# A nanobody against a phage tail assembly protein

The target is a phage tail assembly protein from Nitrobacteraceae, possibly a single domain of it.

Target sequence: MTNQTTTFTPTEPIAYNDKTYPALTLHKMKAKDLVAADLVTGETRKSFAIIASMAGVPIGVVEDLDIDDFERLSEVAAPLMGKSARAAIKAAKEKTAE

Starting nanobody, numbered sequentially along the chain: QVQLQESGGGLVQAGGSLRLSCAASGNISGIDFMGWYRQAPGKEREFVAGIDDDGQTLYADSVKGRFTISRDNAKNTVYLQMNSLKPEDTAVYYCAVFRRDSGGPNDYTRYWGQGTQVTVSS

A model of the two together, with the target as the first chain:
């Protein structure tokens, strides 16, 4: 199988720190991506940190997405994640929808 | 199961250095990430530094530039060189490894060492 990466295209290119991200390319989650969550505080930020690490971008790129684009990004990322990471993102989304 | 043997902790004056070691043994295939966490009294355990099987490193901001992580893959051993130590670095330091979980792809089990005390006096 050759499904090592998946590309996500936001509705508009993301501008962050004088750089423009027209797309994000995500790799399958590795242990270092999980550890990225340990570098930030807050349940939502931990989820952003994991996805940002899988895409090789600063967390601010993911934080700057509107809610609809983040939902789409989460759906693209889910097959690339382990069970624990998927459950954490699902729980964070449920809290946001309250 | 993974067994972790830590060494190198102790008492040191502020500005001094220590080097921690952690050797992994047992069922070590599938360990993709090795590193260190620390826990000071009354605080939650926090990540300090780590290194993956490709040699990529990750550091908490509080130690960046002062601590250096390295790995000897032949010995399945991780080292933490701690320079310019501050009293705020006083904690029990725990070796941690992430081993791929047989229960599904991209899931990991985290194993902990017994901890080694680092005390930095002013």
């Amino acid at each position: 199988m050759t499904n090592q990466t998946t590309t996500f295209t936001p509705t508009e290119p993301i501008a962050y720190n004088d750089k423009t991200y027209p797309a994000l390319t995500l790799h399958k989650m590795k242990a270092k991506d999980l550890v990225a969550a340990d570098l930030v505080t807050g349940e939502t930020r931990k989820s952003f940190a994991i996805i940002a690490s899988m895409a090789g971008v600063p967390i601010g790129v993911v934080e700057d997405l509107d809610i609809d684009d983040f939902e789409r990004l989460s759906e693209v990322a889910a097959p690339l994640m382990g069970k624990s990471a998927r459950a954490a993102i699902k729980a964070a989304k449920e809290k946001t929808a309250e | 199961q993974v067994q972790l043997q830590e060494s190198g902790g102790g008492l040191v004056q502020a500005g001094g250095s220590l080097r921690l070691s952690c050797a992994a043994s047992g069922n070590i295939s599938g360990i993709d990430f090795m590193g260190w966490y620390r826990q000071a009294p009354g605080k939650e355990r926090e990540f300090v530094a780590g290194i993956d099987d490709d040699g990529q490193t990750l550091y908490a901001d509080s130690v960046k530039g002062r601590f250096t992580i390295s790995r000897d893959n032949a010995k399945n051993t991780v080292y933490l060189q701690m320079n310019s130590l501050k009293p705020e670095d006083t904690a029990v330091y725990y070796c941690a490894v992430f081993r791929r979980d047989s229960g599904g792809p991209n899931d990991y089990t985290r194993y902990w060492g017994q901890g080694t005390q680092v005390t930095v006096s002013s």

All structures and outcomes described here were computed, and none was measured.

## Round 1: D32E and F98I

The binder's D32, in CDR1, grazed target A31, while F98, in CDR3, rested against A31 and V35 of a target helix. The variant was predicted to bind more weakly than the starting design.

E32 still only grazed A31, and I98 lost V35. Elsewhere, binder F33 lost A31 and D107 lost its hydrogen bond to target S84. Isoleucine may have been too short, though neither swap was tested alone.

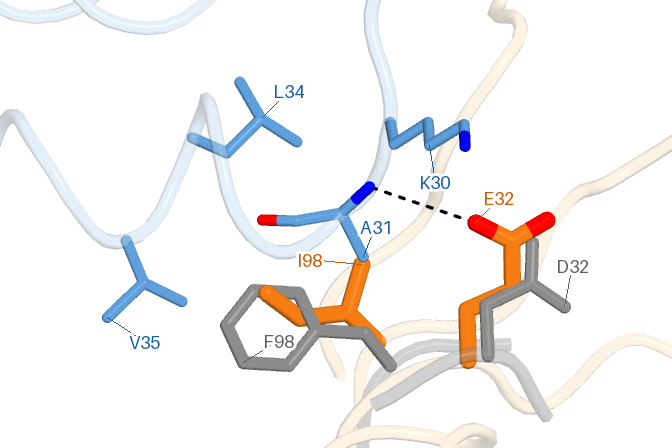
F98I and D32E near target K30, A31, L34 and V35, with old side chains gray, new ones orange and target residues blue. Dashes in these pictures mark polar contacts in a single prediction; only those that persist from model to model count as bonds in the text.

## Round 2: F98K

This swap replaced only the binder ring covering target A31 and V35. The variant's affinity was estimated to be far below that of the starting design.

No reliable complex could be modelled. Lysine probably put a charge against a nonpolar patch, where nothing could repay its loss of water.

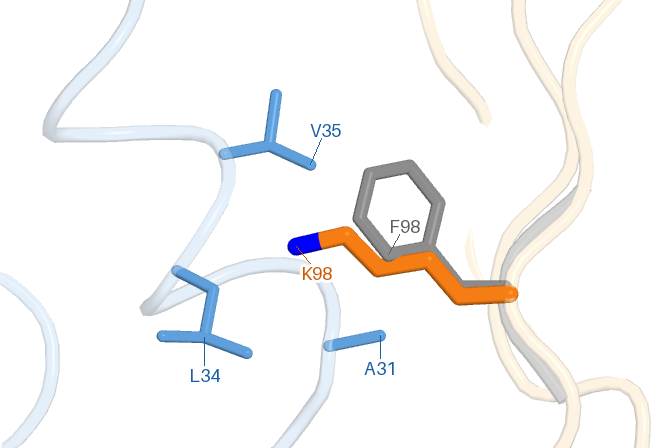
F98K, overlaid on the earlier pose, with target A31, L34 and V35.

## Round 3: D53T, D107S and R110Q

The binder's D53, in CDR2, brushed target K30. In CDR3, D107 lay against target G82 and K83 and hydrogen-bonded to the backbone of K83 and S84, while R110 formed a salt bridge with target D38. Carrying these swaps, the nanobody was expected to be a weaker binder than the starting design.

None of the new residues held a steady contact. Binder F47 gained target D38, but N106 lost its bond to target L80 and Y108 lost L34. Removing charged anchors was the likely cost.

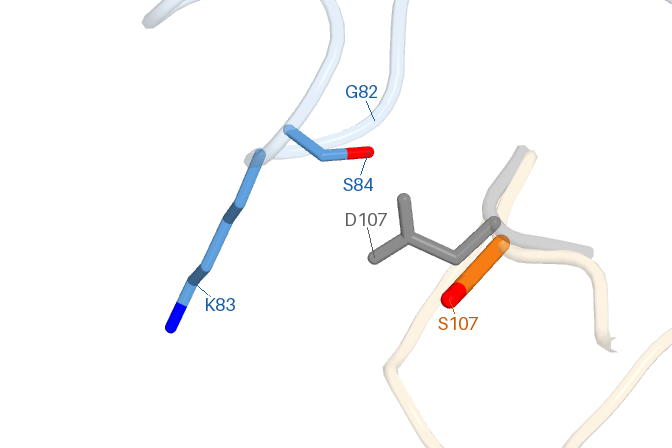
D107S beside target G82, K83 and S84.

## Round 4: D32Y and F33L

In CDR1, D32 had only slight contact with target A31, whereas F33 covered A31, K32 and V35. Set against the starting design, the variant was a much weaker binder in the prediction.

Its placement on the target was uncertain. Leucine may have covered the helix less well than a ring, or tyrosine may have crowded it.

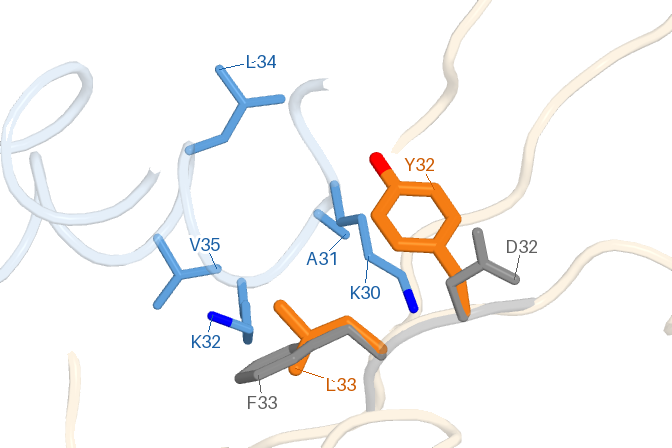
F33L and D32Y, overlaid on the earlier pose, with target K30, A31, K32, L34 and V35.

## Round 5: D54E, Y59M and Y108K

In CDR2, D54 formed a salt bridge with target K30 and Y59 skimmed L39. In CDR3, Y108 lay across target K30, A31 and L34. Estimated affinity fell far below that of the starting design.

No dependable pose emerged. Y108K was a plausible cause, since it removed a ring and brought positive charge toward target K30, but it was not isolated.

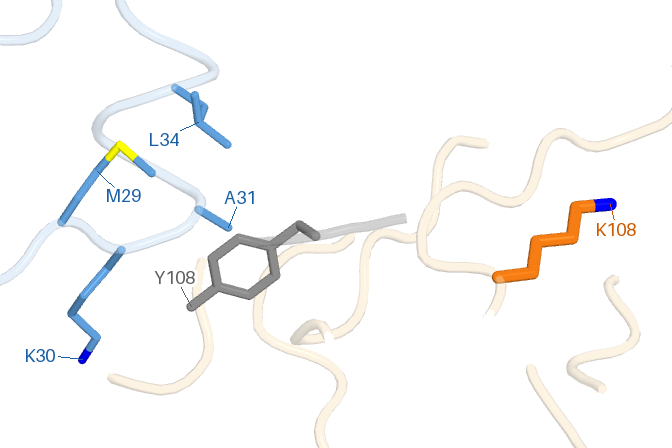
Y108K, overlaid on the earlier pose, with target M29, K30, A31 and L34.

## Round 6: F98M and Y108D

Both CDR3 rings touched target A31, with F98 extending to V35 and Y108 to K30 and L34. With these swaps, the nanobody was expected to bind far more weakly than the starting design.

The binding geometry was unresolved. A flexible methionine and a small acid presumably could not replace the rings' broad surfaces.

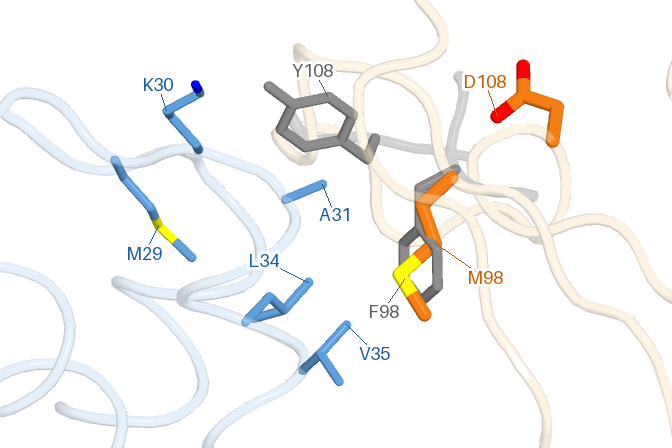
F98M and Y108D with target M29, K30, A31, L34 and V35.

## Round 7: D107L

The binder's D107 sat where a target loop entered a helix, touching G82 and bonding to the backbone of K83 and S84. The variant was predicted to be a weaker binder than the starting design.

L107 merely brushed K83, and binder F33 lost target A31. Backbone NH groups at the start of a helix often welcome a carboxylate. Leucine, though similar in size, cannot accept their hydrogen bonds, which likely explained the decline.

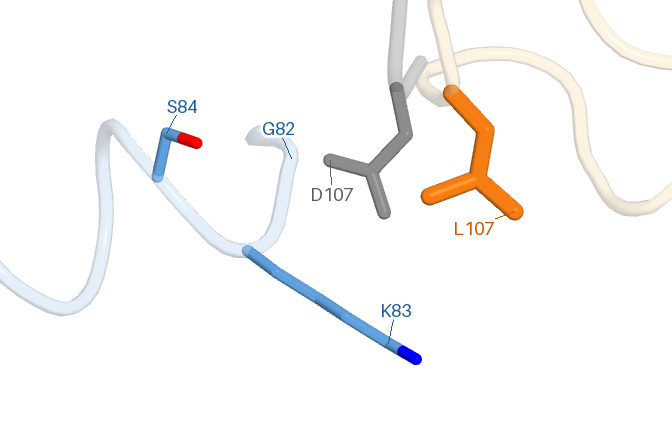
D107L beside target G82, K83 and S84.

## Round 8: L58V and F98I

The binder's L58, in CDR2, leaned on target V35 and L39, and F98 on A31 and V35. Affinity was estimated to be lower than that of the starting design.

V58 only grazed L39, and I98 kept just A31. Binder Q56 gained a hydrogen bond to target K32, while F33 lost A31. Both smaller side chains had let go of V35, suggesting that nonpolar character without reach was insufficient.

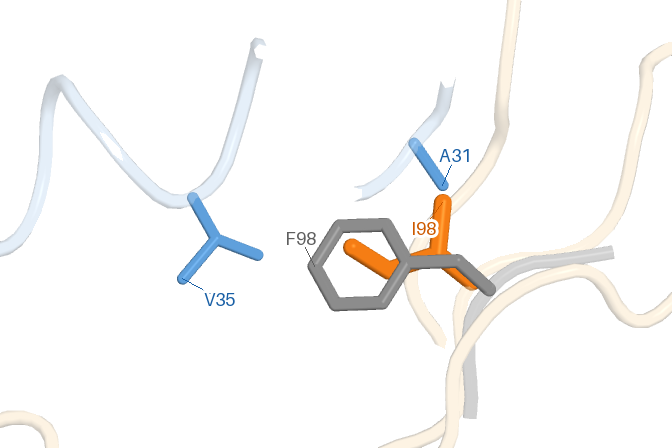
F98I beside target A31 and V35.

## Round 9: F33G, D107W and Y108K

The binder's F33 and Y108 covered the target from K30 to V35, and D107 held the backbone of K83 and S84. Carrying these swaps, the nanobody was computed to be a far weaker binder than the starting design.

The model found no convincing arrangement. Losing either ring, or the carboxylate, could have contributed.

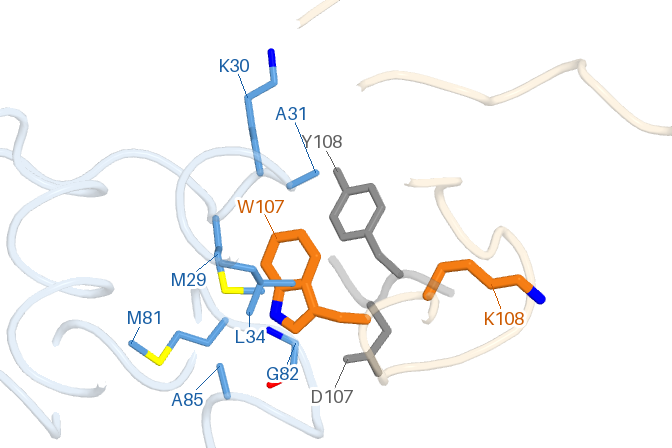
Y108K and D107W, overlaid on the earlier pose, with target M29, K30, A31, L34, M81, G82 and A85.

## Round 10: F98I and D107S

These swaps replaced the binder's ring over target A31 and V35 and its acid at K83 and S84. The variant was modelled as a much weaker binder than the starting design.

Its pose was unreliable. Each swap had appeared earlier with a milder decline, so weakening both sites at once may have compounded the loss.

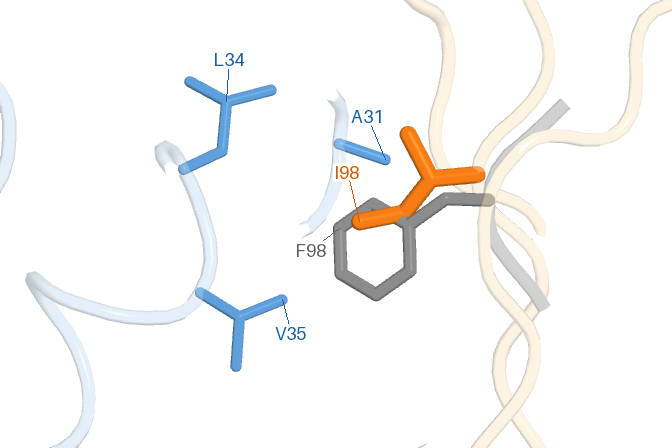
F98I with target A31, L34 and V35.

## Round 11: I28T, F98W and D107E

The binder's I28, in CDR1, had no lasting target contact. F98 covered target A31 and V35, and D107 bonded to the backbone of K83 and S84. Estimated affinity was higher than that of the starting design, and all three swaps were carried forward.

T28 stayed clear of the target, while W98 and E107 preserved their predecessors' contacts. Binder D32 settled against target A31 and bonded to its backbone, and D52 gained a salt bridge with K30, although F33 lost A31. A larger ring and longer acid may have improved the seating, but no swap could be credited individually.

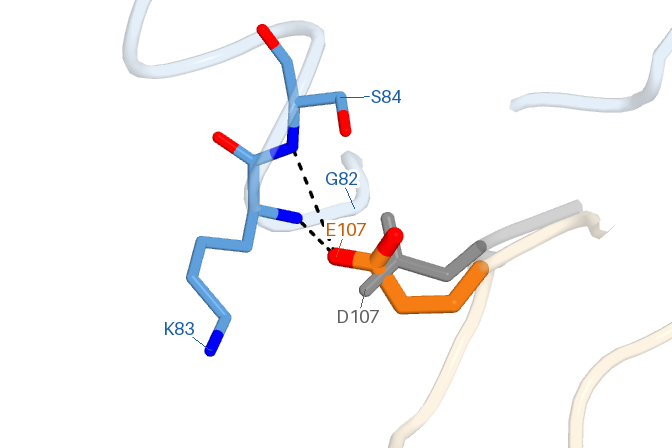
D107E beside target G82, K83 and S84.

## Round 12: D32E and Y108W

The binder's D32 now paired with target K30 and touched A31, bonding to its backbone. Y108 rested on K30 and A31. With these swaps, the nanobody was predicted to bind more strongly than the best design so far, and both were kept.

E32 retained A31 but not the salt bridge, and W108 spread across target M29, K30, A31 and L34. Binder D53 lost a salt bridge with K30, and W98 lost A31. The broader ring may have outweighed these losses, though its effect was not separated from that of D32E.

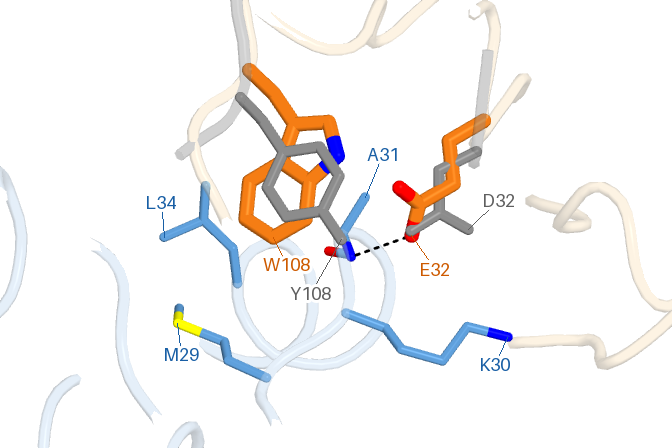
Y108W and D32E with target M29, K30, A31 and L34.

## Round 13: D52L, T57I and N106D

In CDR2, D52 paired with target K30 and T57 brushed K32. In CDR3, N106 bonded to the backbone of target M29 and touched M81. The variant was predicted to bind much more weakly than the best design so far.

L52 leaned on target K32, I57 had no steady contact, and D106 formed a salt bridge with K28. Binder E32 lost its hold on A31, and F33 lost K32. The new ion pair apparently could not offset losing the one at K30 and loosening CDR1.

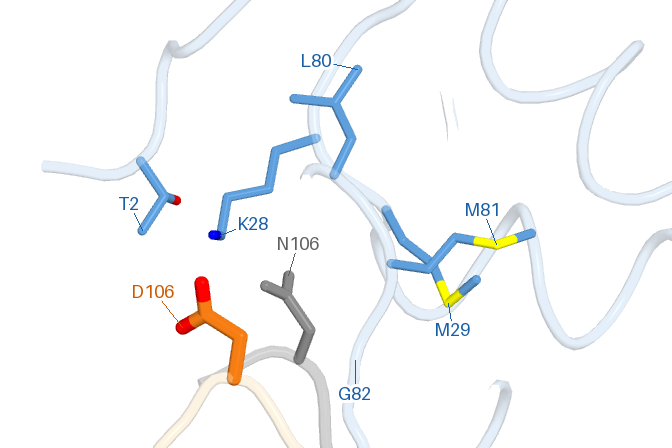
N106D with target T2, K28, M29, L80, M81 and G82.

## Round 14: Q56W and E107N

The binder's Q56, in CDR2, rested against target K32. E107 lay along target G82, K83 and S84, hydrogen-bonding to the latter two. Affinity was estimated to be below that of the best design so far.

W56 kept K32, but N107 only skimmed its site. Binder E32 and D53 gained contact with target K30, and W98 regained A31. The lost hydrogen bonds probably mattered more, suggesting that a neutral amide was a poor substitute for the acid.

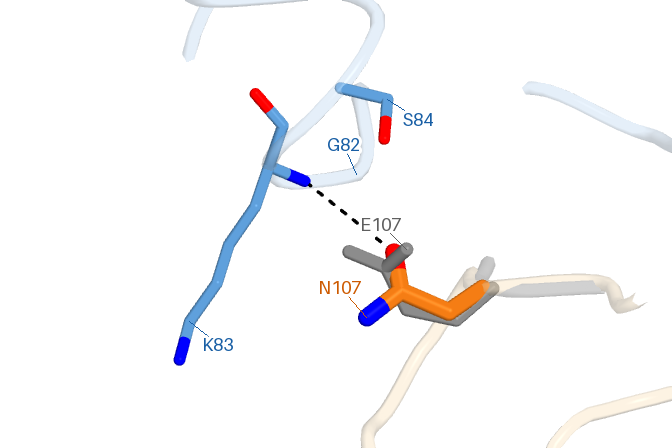
E107N beside target G82, K83 and S84.

## Round 15: D52E and W98D

The binder's D52 formed a salt bridge with target K30, and W98 covered V35. So changed, the nanobody was expected to be a far weaker binder than the best design so far.

No trustworthy pose was obtained. D52E conserved charge, so the acid facing nonpolar V35 was the likelier cause, echoing F98K.

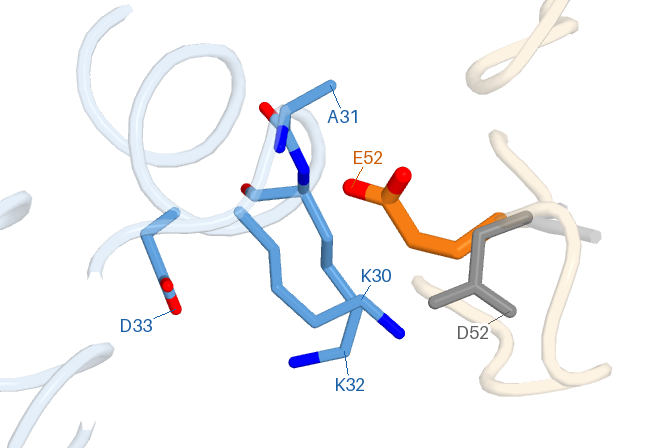
D52E, overlaid on the earlier pose, with target K30, A31, K32 and D33.

## Round 16: L58D

The binder's L58 lay against target V35 and L39. Compared with the best design so far, the variant was predicted to be a much weaker binder.

The complex could not be modelled with confidence. Aspartate probably both removed nonpolar contact and stranded a charge against the helix.

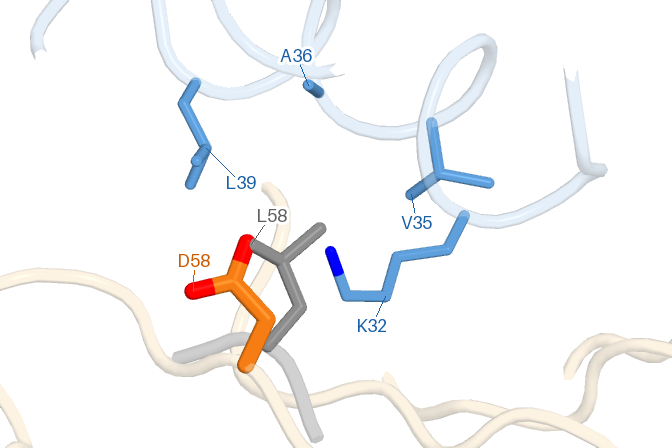
L58D, overlaid on the earlier pose, with target K32, V35, A36 and L39.

## Round 17: F33Q, D52Q and N106T

The binder's F33 covered target K32 and V35, D52 paired with K30, and N106 met M29 and M81. Estimated affinity was far lower than that of the best design so far.

The pose was again uncertain. A ring and a salt-bridging charge had gone together, and their effects could not be separated from that of N106T.

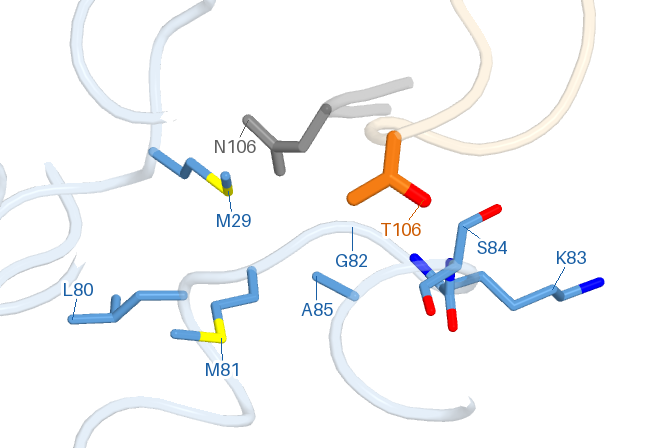
N106T, overlaid on the earlier pose, with target M29, L80, M81, G82, K83, S84 and A85.

## Round 18: D54E, E107S and W108F

The binder's D54 paired with target K30, E107 bonded to K83 and S84, and W108 spanned M29, K30, A31 and L34. Carrying these swaps, the nanobody was modelled as a weaker binder than the best design so far.

E54 and F108 kept their predecessors' partners, but S107 had none. Binder W98 regained target A31, and N106 bonded to the backbone of L80. Loss of the acid at 107 was the likeliest explanation.

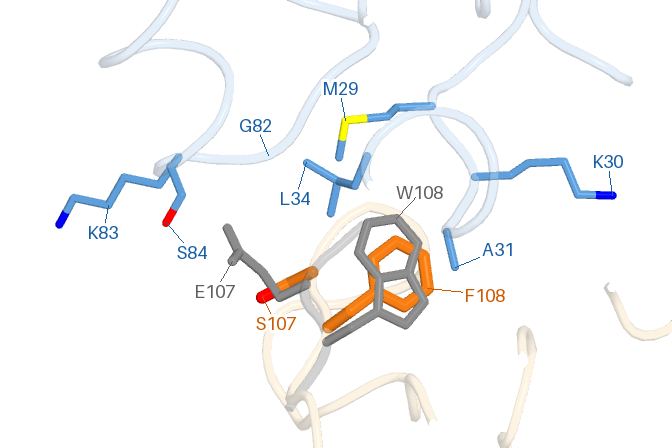
W108F and E107S with target M29, K30, A31, L34, G82, K83 and S84.

## Round 19: N106R

The binder's N106 bonded to the backbone of target M29 and touched M81. The variant was predicted to be a stronger binder than the best design so far, and the swap was kept.

R106 stretched along target K28, M29, L80 and M81, bonding to the backbone of L80. This wider contact apparently outweighed the nearby like charge of K28.

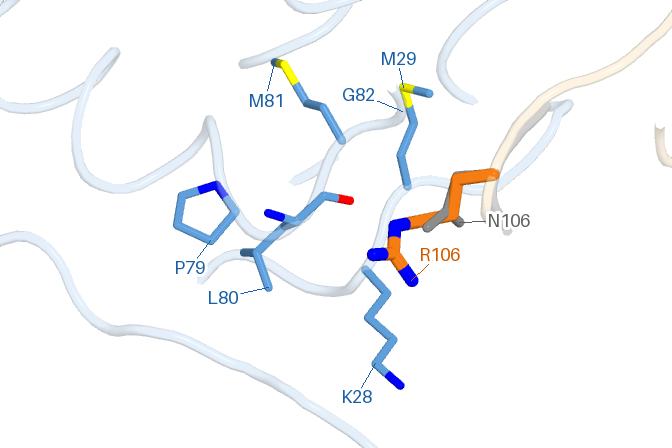
N106R with target K28, M29, P79, L80, M81 and G82.

## The final design

The best design overall carried I28T, D32E, F98W, N106R, D107E and Y108W. It was predicted to bind far more strongly than the start, with a confidently modelled interface.

Final sequence: QVQLQESGGGLVQAGGSLRLSCAASGNTSGIEFMGWYRQAPGKEREFVAGIDDDGQTLYADSVKGRFTISRDNAKNTVYLQMNSLKPEDTAVYYCAVWRRDSGGPREWTRYWGQGTQVTVSS

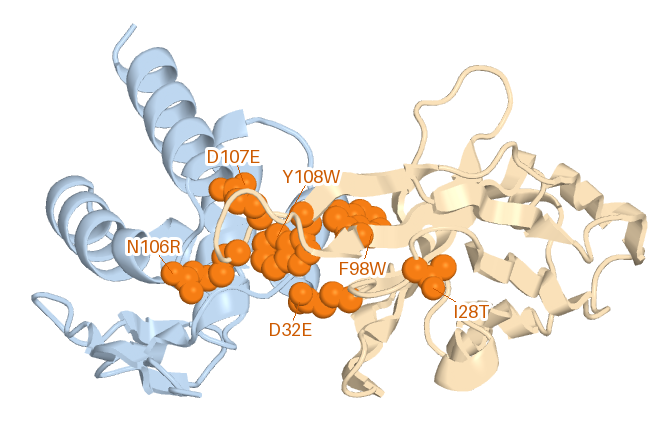
The final complex, with the target pale blue, the binder pale orange and side chains differing from the start as orange spheres.

## What this target wants

The predictions favored broad nonpolar coverage of the target helix from A31 to L39, supplied by aromatic rings at binder positions 33, 98 and 108 and leucine at 58. Framework F47 added to that coverage, though it was never varied.

Around this core, they favored an acid at binder 107 for the backbone of target K83 and S84, acids at 52 and 54 for K30, and a long arginine at 106 reaching L80 and M81. Binder E32 held the backbone of target A31, while Y37 and R110 engaged D38.

The predictions argued most clearly against charge at binder 58 or 98 and against removing the carboxylate at 107. Giving up the rings at 33 or 108, or the acid at 52, also fared poorly, although those swaps were tested only in combination.